# Side-chain substitutions in a minibinder against a DUF4406 protein

A phenylalanine lay at the heart of the site, a largely helical patch of nonpolar side chains bordered by charged ones. The target was a DUF4406 domain-containing protein from Oribacterium, and the binder was a 79-residue, four-helix miniprotein. All structures and binding effects described here came from computation, not measurement.

Target sequence: MDIYISQPMEGREKAECDKELANVATALEKEYKNKRIGFFFRTCTDDRYLKMFDFFRNVFFLGESKAVYFVDGWEKDKLCRIEREICETFNLNIIKSK

Starting binder: MDLEEIFEKAPDIIESPDDDNADEFAELLKELAKNNGGKESLREIAEDFFYLIAEESDDDDEVSELYREFLEYMNSVEQ

Structure prediction before any mutation:
């Protein structure tokens, strides 16, 4: 089962986000016994088109996922909020960690 | 609202999202969904945006390579 993880990254260091993502992925694997989990991350580029490419790649991954998981703090991250609206608009399966 | 209009607005929203433009962007995606429905329309929306990105940046080798890699991935998922 592919799970898309919507992780708040605004104002955070990459190393912190990477560690958090690994911990979330491990917890989800134990809970659902799934083979792989989809990831979302921001690039550090100022290139307009690379930022757009990454965003719409993540839109594609949302569409391919079986479930979407929102990491704590997503309500304050604007890109996570956009992904939340996409999930609600397109009726994607939003899960919560137990 | 059509795909080109969203394409022209999306960079500013993605780069500097705020409460108002995030809601506006979600509403634009809703309008596209009315014509396409379900999760399959997300794939089609994303494909259409990738094509536009590649066309607008055809002098950028890095973007062109990412587009080719993504097309390969999409084809492998479709089977």
């Amino acid at each position: 089962m592919d799970i898309y993880i919507s992780q708040p990254m605004e104002g955070r260091e990459k190393a912190e986000c990477d560690k958090e993502l690994a911990n979330v992925a491990t917890a989800l694997e134990k809970e659902y016994k799934n083979k792989r989990i989809g990831f979302f991350f921001r690039t550090c580029t100022d290139d307009r088109y690379l930022k757009m490419f990454d965003f719409f790649r993540n839109v594609f991954f949302l569409g391919e996922s079986k479930a979407v998981y929102f990491v704590d703090g997503w309500e304050k991250d604007k890109l996570c909020r956009i992904e939340r609206e996409i999930c609600e608009t397109f009726n994607l399966n939003i899960i919560k960690s137990k | 609202m059509d795909l080109e209009e969203i394409f022209e607005k999306a960079p500013d929203i993605i780069e500097s999202p705020d409460d108002d433009n995030a809601d506006e962007f979600a509403e634009l995606l809703k309008e596209l969904a009315k014509n396409n429905g379900g999760k399959e329309s997300l794939r089609e929306i994303a494909e259409d945006f990738f094509y536009l990105i590649a066309e607008e940046s055809d002098d950028d080798d890095e973007v062109s390579e990412l587009y080719r890699e993504f097309l390969e991935y999409m084809n492998s998922v479709e089977q």

That central residue was the target's Phe56. Each trial altered the current lead, initially the starting binder, and was compared with it. Residues belong to the binder unless assigned to the target.

Trial 1. With leucine in place of Arg43, predicted binding was impaired. In the third helix, the arginine had rested on the target's Phe60 and formed a salt bridge with its Glu64. The variant could not be placed reliably on the target, but a shorter, uncharged side chain presumably suited this partly acidic spot poorly.

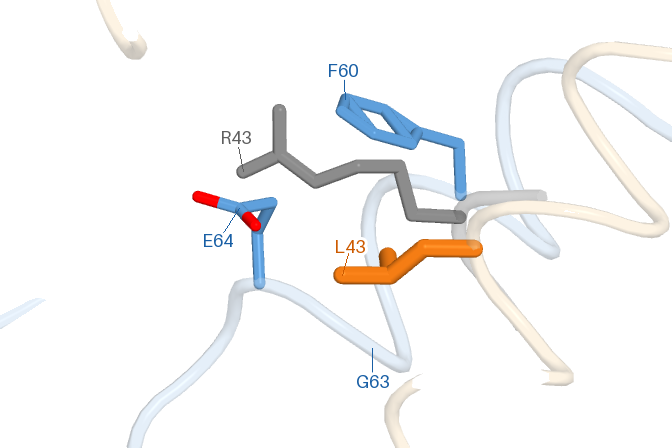
Leucine (new, orange) in place of Arg43 (old, gray), with the target's Phe60, Gly63 and Glu64 in blue. Dashes in these pictures mark polar contacts in a single prediction; the text goes by what most predictions agree on, which may be fewer bonds.

Trial 2. Given asparagine in place of Arg43, tryptophan in place of Phe49 and threonine in place of Ile53, the binder was predicted to bind less well. Besides the arginine's contacts, the originals had supplied packing from Phe49 to the target's Phe56, and from Ile53 to its Tyr49 and Met52. No dependable pose emerged, and no single substitution could be blamed.

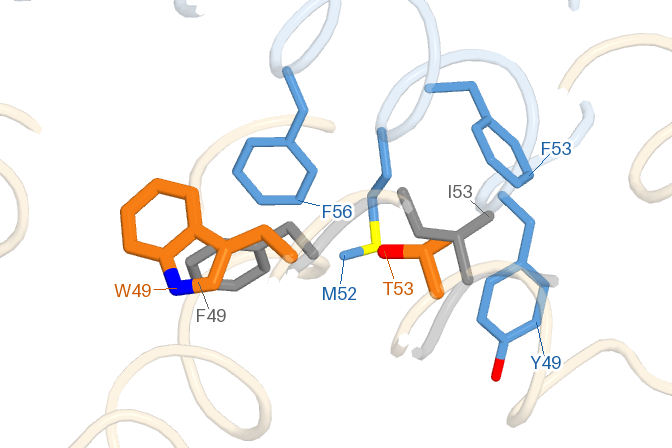
Threonine in place of Ile53 and tryptophan in place of Phe49, with the target's Tyr49, Met52, Phe53 and Phe56.

Trial 3. Bearing leucine in place of Lys39, the binder was expected to bind less strongly. The lysine had lain against the target's Gly63 and Leu92 and hydrogen-bonded to the backbone of its Ser65. Leucine's side chain cannot make that bond, a plausible cause, although the new pose was too uncertain to confirm it.

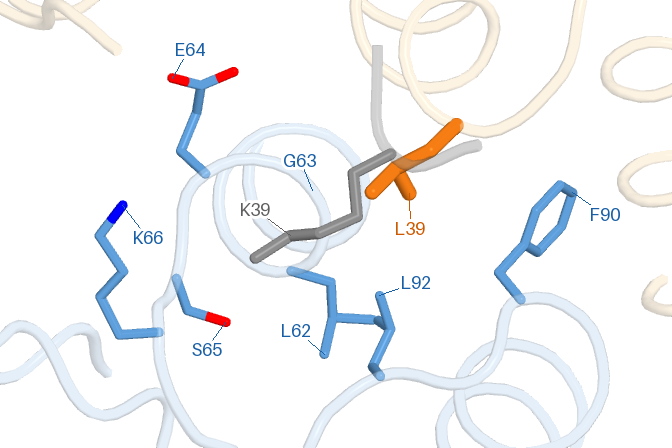
Leucine in place of Lys39, with target residues including Gly63, Ser65 and Leu92.

Trial 4. Methionine in place of Phe49 improved predicted affinity. Both residues touched the target's Phe56, but a flexible chain may have fitted against that ring more easily. Phe7 also reached the target's Tyr49, while Lys39 and Phe70 lost some packing. This variant became the current lead.

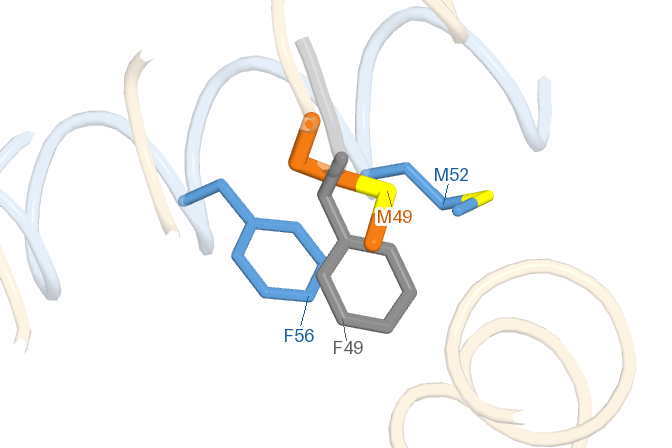
Methionine in place of Phe49, with the target's Met52 and Phe56.

Trial 5. When the binder carried methionine in place of Phe50, its computed affinity rose. The side chain still met the target's Phe53, Phe56, Arg57 and Phe60, while Ile53 gained contact with the target's Phe56 and Val63 with its Phe53. Removing a rigid ring perhaps let the helices settle closer. The substitution was kept.

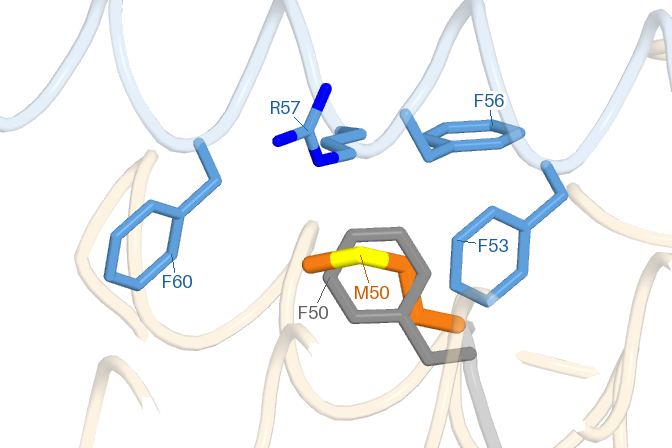
Methionine in place of Phe50, with the target's Phe53, Phe56, Arg57 and Phe60.

Trial 6. With lysine in place of Arg43, modelled binding was essentially unchanged, and the current lead stayed. Lysine preserved the packing against the target's Phe60, Gly63 and Glu64 but lost the salt bridge. Set beside leucine, this suggested that a long, positive side chain mattered more than the bridge itself.

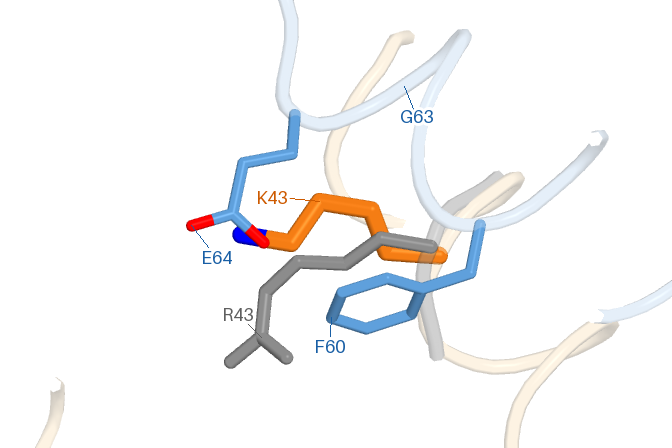
Lysine in place of Arg43, with the target's Phe60, Gly63 and Glu64.

Trial 7. Given tryptophan in place of Glu15, the binder was predicted to bind about equally well. This first-helix position traded a salt bridge with the target's Lys51 for packing against its Lys51, Met52 and Phe55. Nearby backbone hydrogen bonds to the target's Lys78 appeared as Pro17 lost contacts, so gains and losses may have cancelled. The tryptophan was not retained.

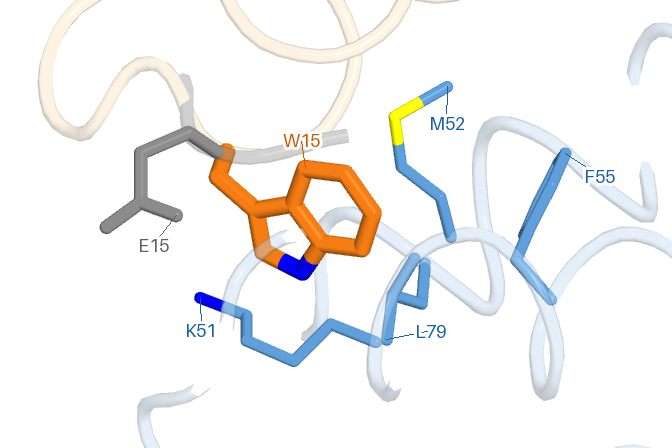
Tryptophan in place of Glu15, with the target's Lys51, Met52, Phe55 and Leu79.

Trial 8. Bearing leucine in place of Phe25, histidine in place of Ala26 and tryptophan in place of Met50, the binder was expected to bind far less strongly. In the second helix, position 25 lost the target's Phe56, and position 26 lost its Ile86 despite new hydrogen bonds to its Glu85 and Thr89. Trp50 kept methionine's partners. Crowding by the larger residues was plausible, but none was tested alone.

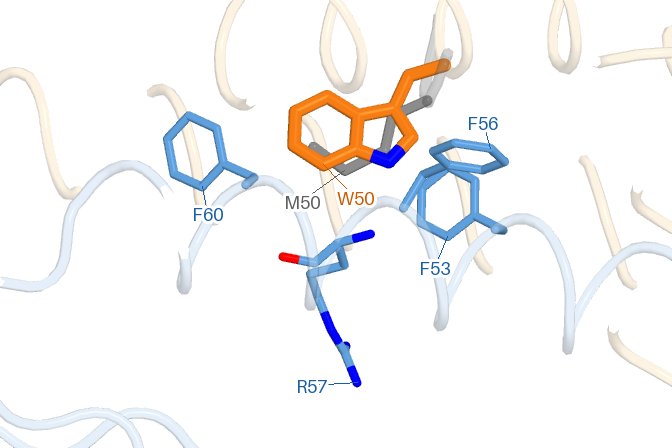
Tryptophan in place of Met50, with the target's Phe53, Phe56, Arg57 and Phe60.

Trial 9. Glutamate in place of Asp12, glutamine in place of both Glu27 and Lys30, and leucine in place of Val63 left predicted affinity much as it was. Positions 12 and 27 had little or no target contact. Gln30 added a hydrogen bond to the backbone of the target's Thr89, and Leu63, in the fourth helix, kept valine's partners. None was carried forward.

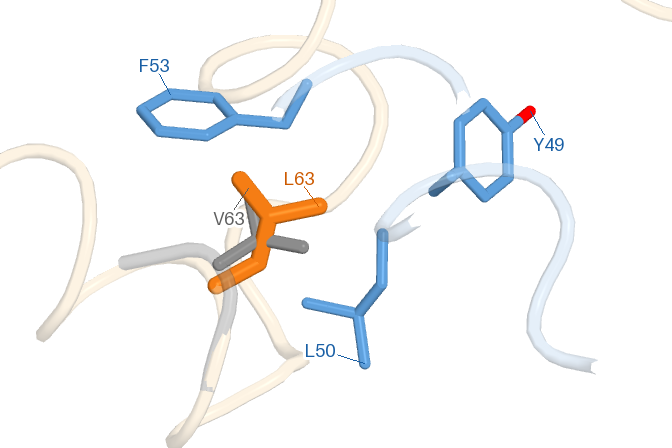
Leucine in place of Val63, with the target's Tyr49, Leu50 and Phe53.

Trial 10. When the binder carried isoleucine in place of Val63, its computed affinity held roughly steady. The side chain still touched the target's Tyr49 and Leu50 but no longer its Phe53. This patch seemed to tolerate a slightly larger aliphatic residue without rewarding it, and valine remained.

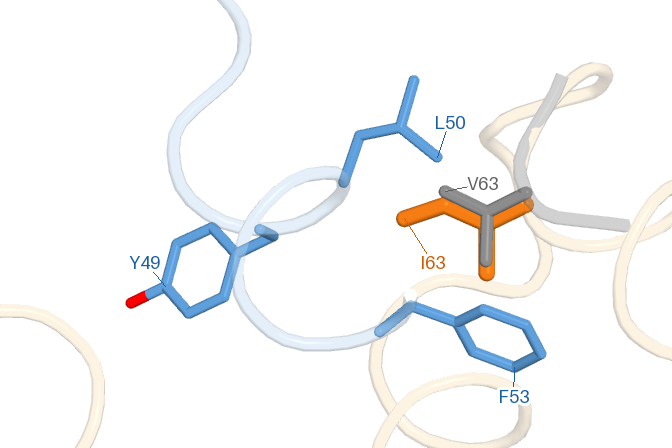
Isoleucine in place of Val63, with the target's Tyr49, Leu50 and Phe53.

Trial 11. With valine in place of Ile6, asparagine in place of Pro17 and glycine in place of Glu56, modelled binding was about the same. Val6 still reached the target's Phe56, loop position 17 left its Lys78 and Ile82, and Gly56 only grazed its Tyr49. New polar contacts with the target's Arg48 and Lys78 may have compensated. The current lead stood.

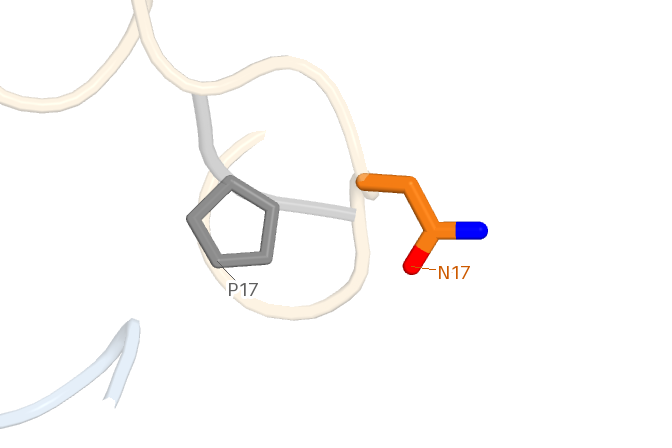
Asparagine in place of Pro17, with the old binder laid onto the new pose and no target residue near enough to draw.

Trial 12. Given serine in place of Asp12, the binder was predicted to bind much as before. Neither residue made a lasting contact with the target, which probably explained the indifference. Aspartate stayed.

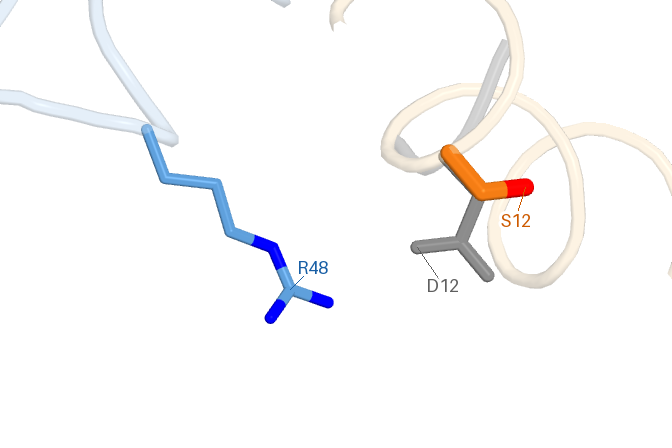
Serine in place of Asp12, with the target's Arg48.

Trial 13. Bearing leucine in place of each of Ile6, Ile14 and Glu47, the binder was expected to bind more strongly. Leu6 remained on the target's Phe56, and Leu14 kept its Met52 and Phe55 but lost its Leu79. Leu47, like the glutamate, lay on the target's Phe60. A nonpolar neighbor may have suited that ring better, though the credit could not be divided. All three entered the current lead.

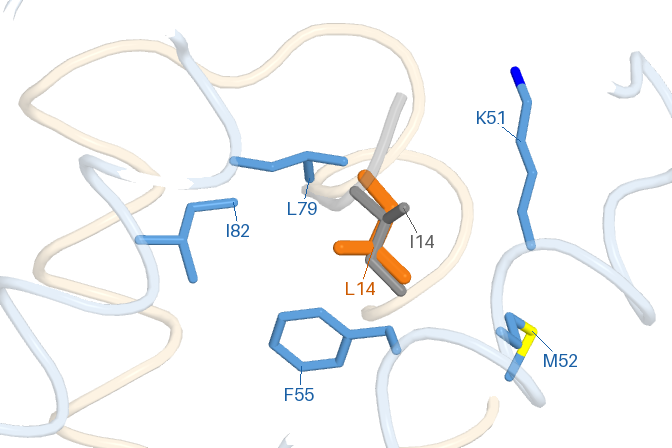
Leucine in place of Ile14, with the target's Lys51, Met52, Phe55, Leu79 and Ile82.

Trial 14. Tryptophan in place of Glu15, methionine in place of Ile53 and isoleucine in place of Tyr67 weakened predicted affinity. Trp15 lay against the target's Asp46, Arg48 and Lys51, and Ile67 stayed on its Phe53. Position 53 lost the target's Tyr49 and Phe56, and Met50 lost its Phe60. Since Trp15 alone had been neutral earlier, suspicion fell on the other two, and the set was dropped.

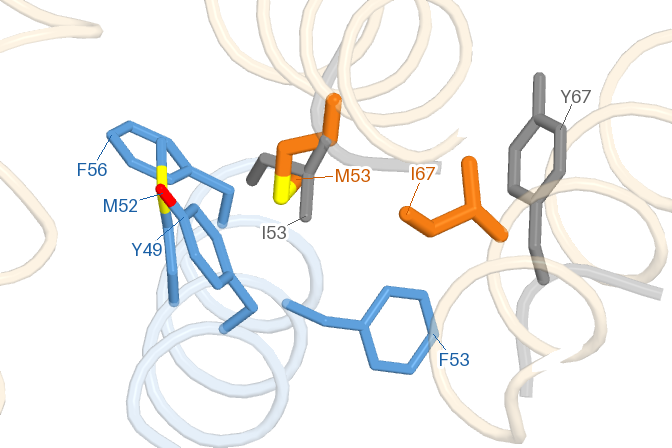
Methionine in place of Ile53 and isoleucine in place of Tyr67, with the target's Tyr49, Met52, Phe53 and Phe56.

Trial 15. When the binder carried methionine in place of both Ala10 and Phe25, lysine in place of Arg43 and alanine in place of Leu66, its computed affinity rose. Met10 reached the target's Met52 as well as its Phe56, perhaps filling space left by alanine. Met25 gave up the target's Phe56 but held its Phe55 and Ile82, while Ala66 kept only its Phe53. Lys43 again lacked the salt bridge, and Tyr73 gained a hydrogen bond to the target's Glu64. The four were adopted together, their separate contributions unresolved.

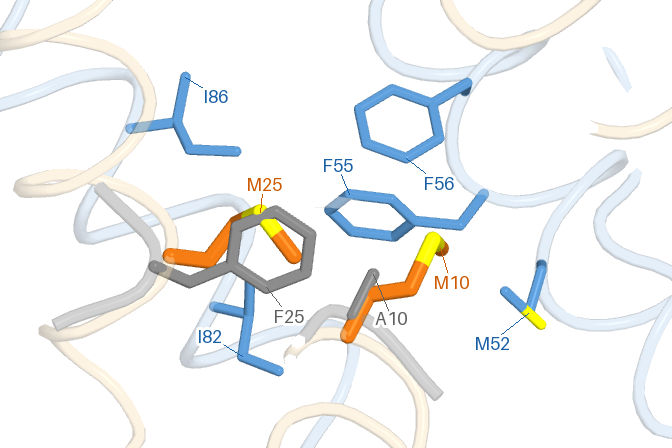
Methionine in place of Phe25 and of Ala10, with the target's Met52, Phe55, Phe56, Ile82 and Ile86.

Trial 16. With isoleucine in place of Leu6, leucine in place of Val63 and glutamate in place of Tyr73, predicted binding was impaired. Ile6 only brushed the target's Phe56, while Leu63 kept valine's partners. Position 73 stayed on the target's Phe61 but exchanged its hydrogen bond to the target's Glu64 for a salt bridge with its Arg57. The new charge pair apparently did not offset looser packing, and the current lead remained.

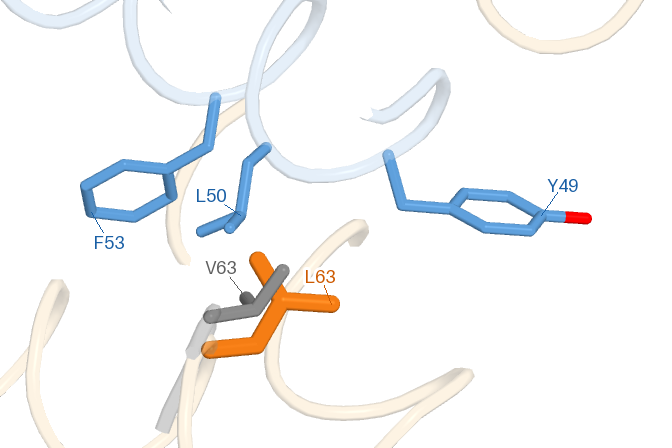
Leucine in place of Val63, with the target's Tyr49, Leu50 and Phe53.

Trial 17. Given arginine in place of Glu15, asparagine in place of Asp18, aspartate in place of Ile53 and alanine in place of Val63, the binder was predicted to bind less well. Salt bridges from position 15 to the target's Arg48 and Lys51 vanished, as did backbone hydrogen bonds to its Lys78. Asp53 brought charge to a nonpolar patch and lost the target's Met52 and Phe56, while Ala63 lost its Leu50 and Phe53. Any of these could have contributed, and none was kept.

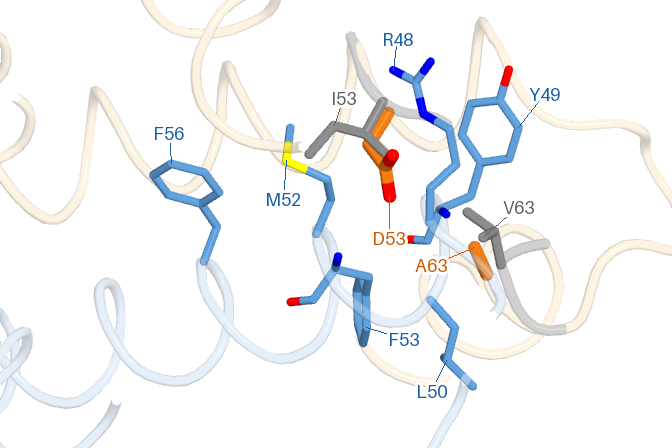
Aspartate in place of Ile53 and alanine in place of Val63, with the target's Arg48, Tyr49, Leu50, Met52, Phe53 and Phe56.

The best design was that of trial 15, which also carried the substitutions of trials 4, 5 and 13. It was predicted to bind far better than the starting binder, with a confidently modelled interface.

Final binder: MDLEELFEKMPDILESPDDDNADEMAELLKELAKNNGGKESLKEIALDMMYLIAEESDDDDEVSEAYREFLEYMNSVEQ

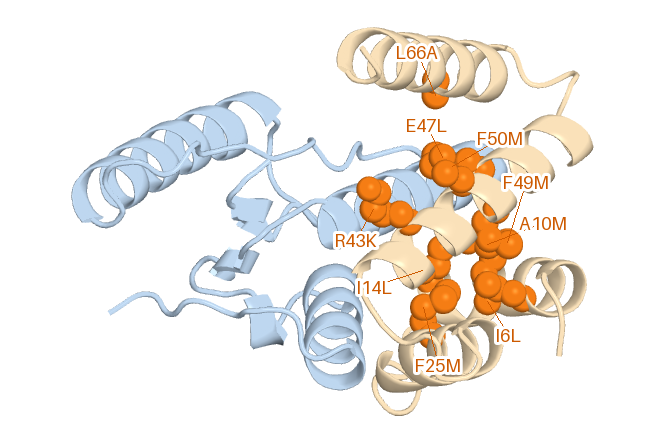
The final complex, with the target pale blue, the binder pale orange and side chains differing from the start as orange spheres.

The predictions favored flexible, nonpolar side chains against the target's Met52, Phe53, Phe55, Phe56 and Phe60. The clearest evidence was for methionine at binder positions 49 and 50, each tested alone. Leu6, Met10, Leu14, Met25 and Leu47 were supported only in groups, and Leu29 and Leu42 covered the target's Ile86 and Phe90 without being varied. Around this core, the models favored lysine at 39, lysine or arginine at 43 and a medium aliphatic residue at 63. They disfavored leucine at 39 or 43 and, less certainly because other substitutions accompanied them, tryptophan at 49 or 50 and any of the replacements tried for Ile53.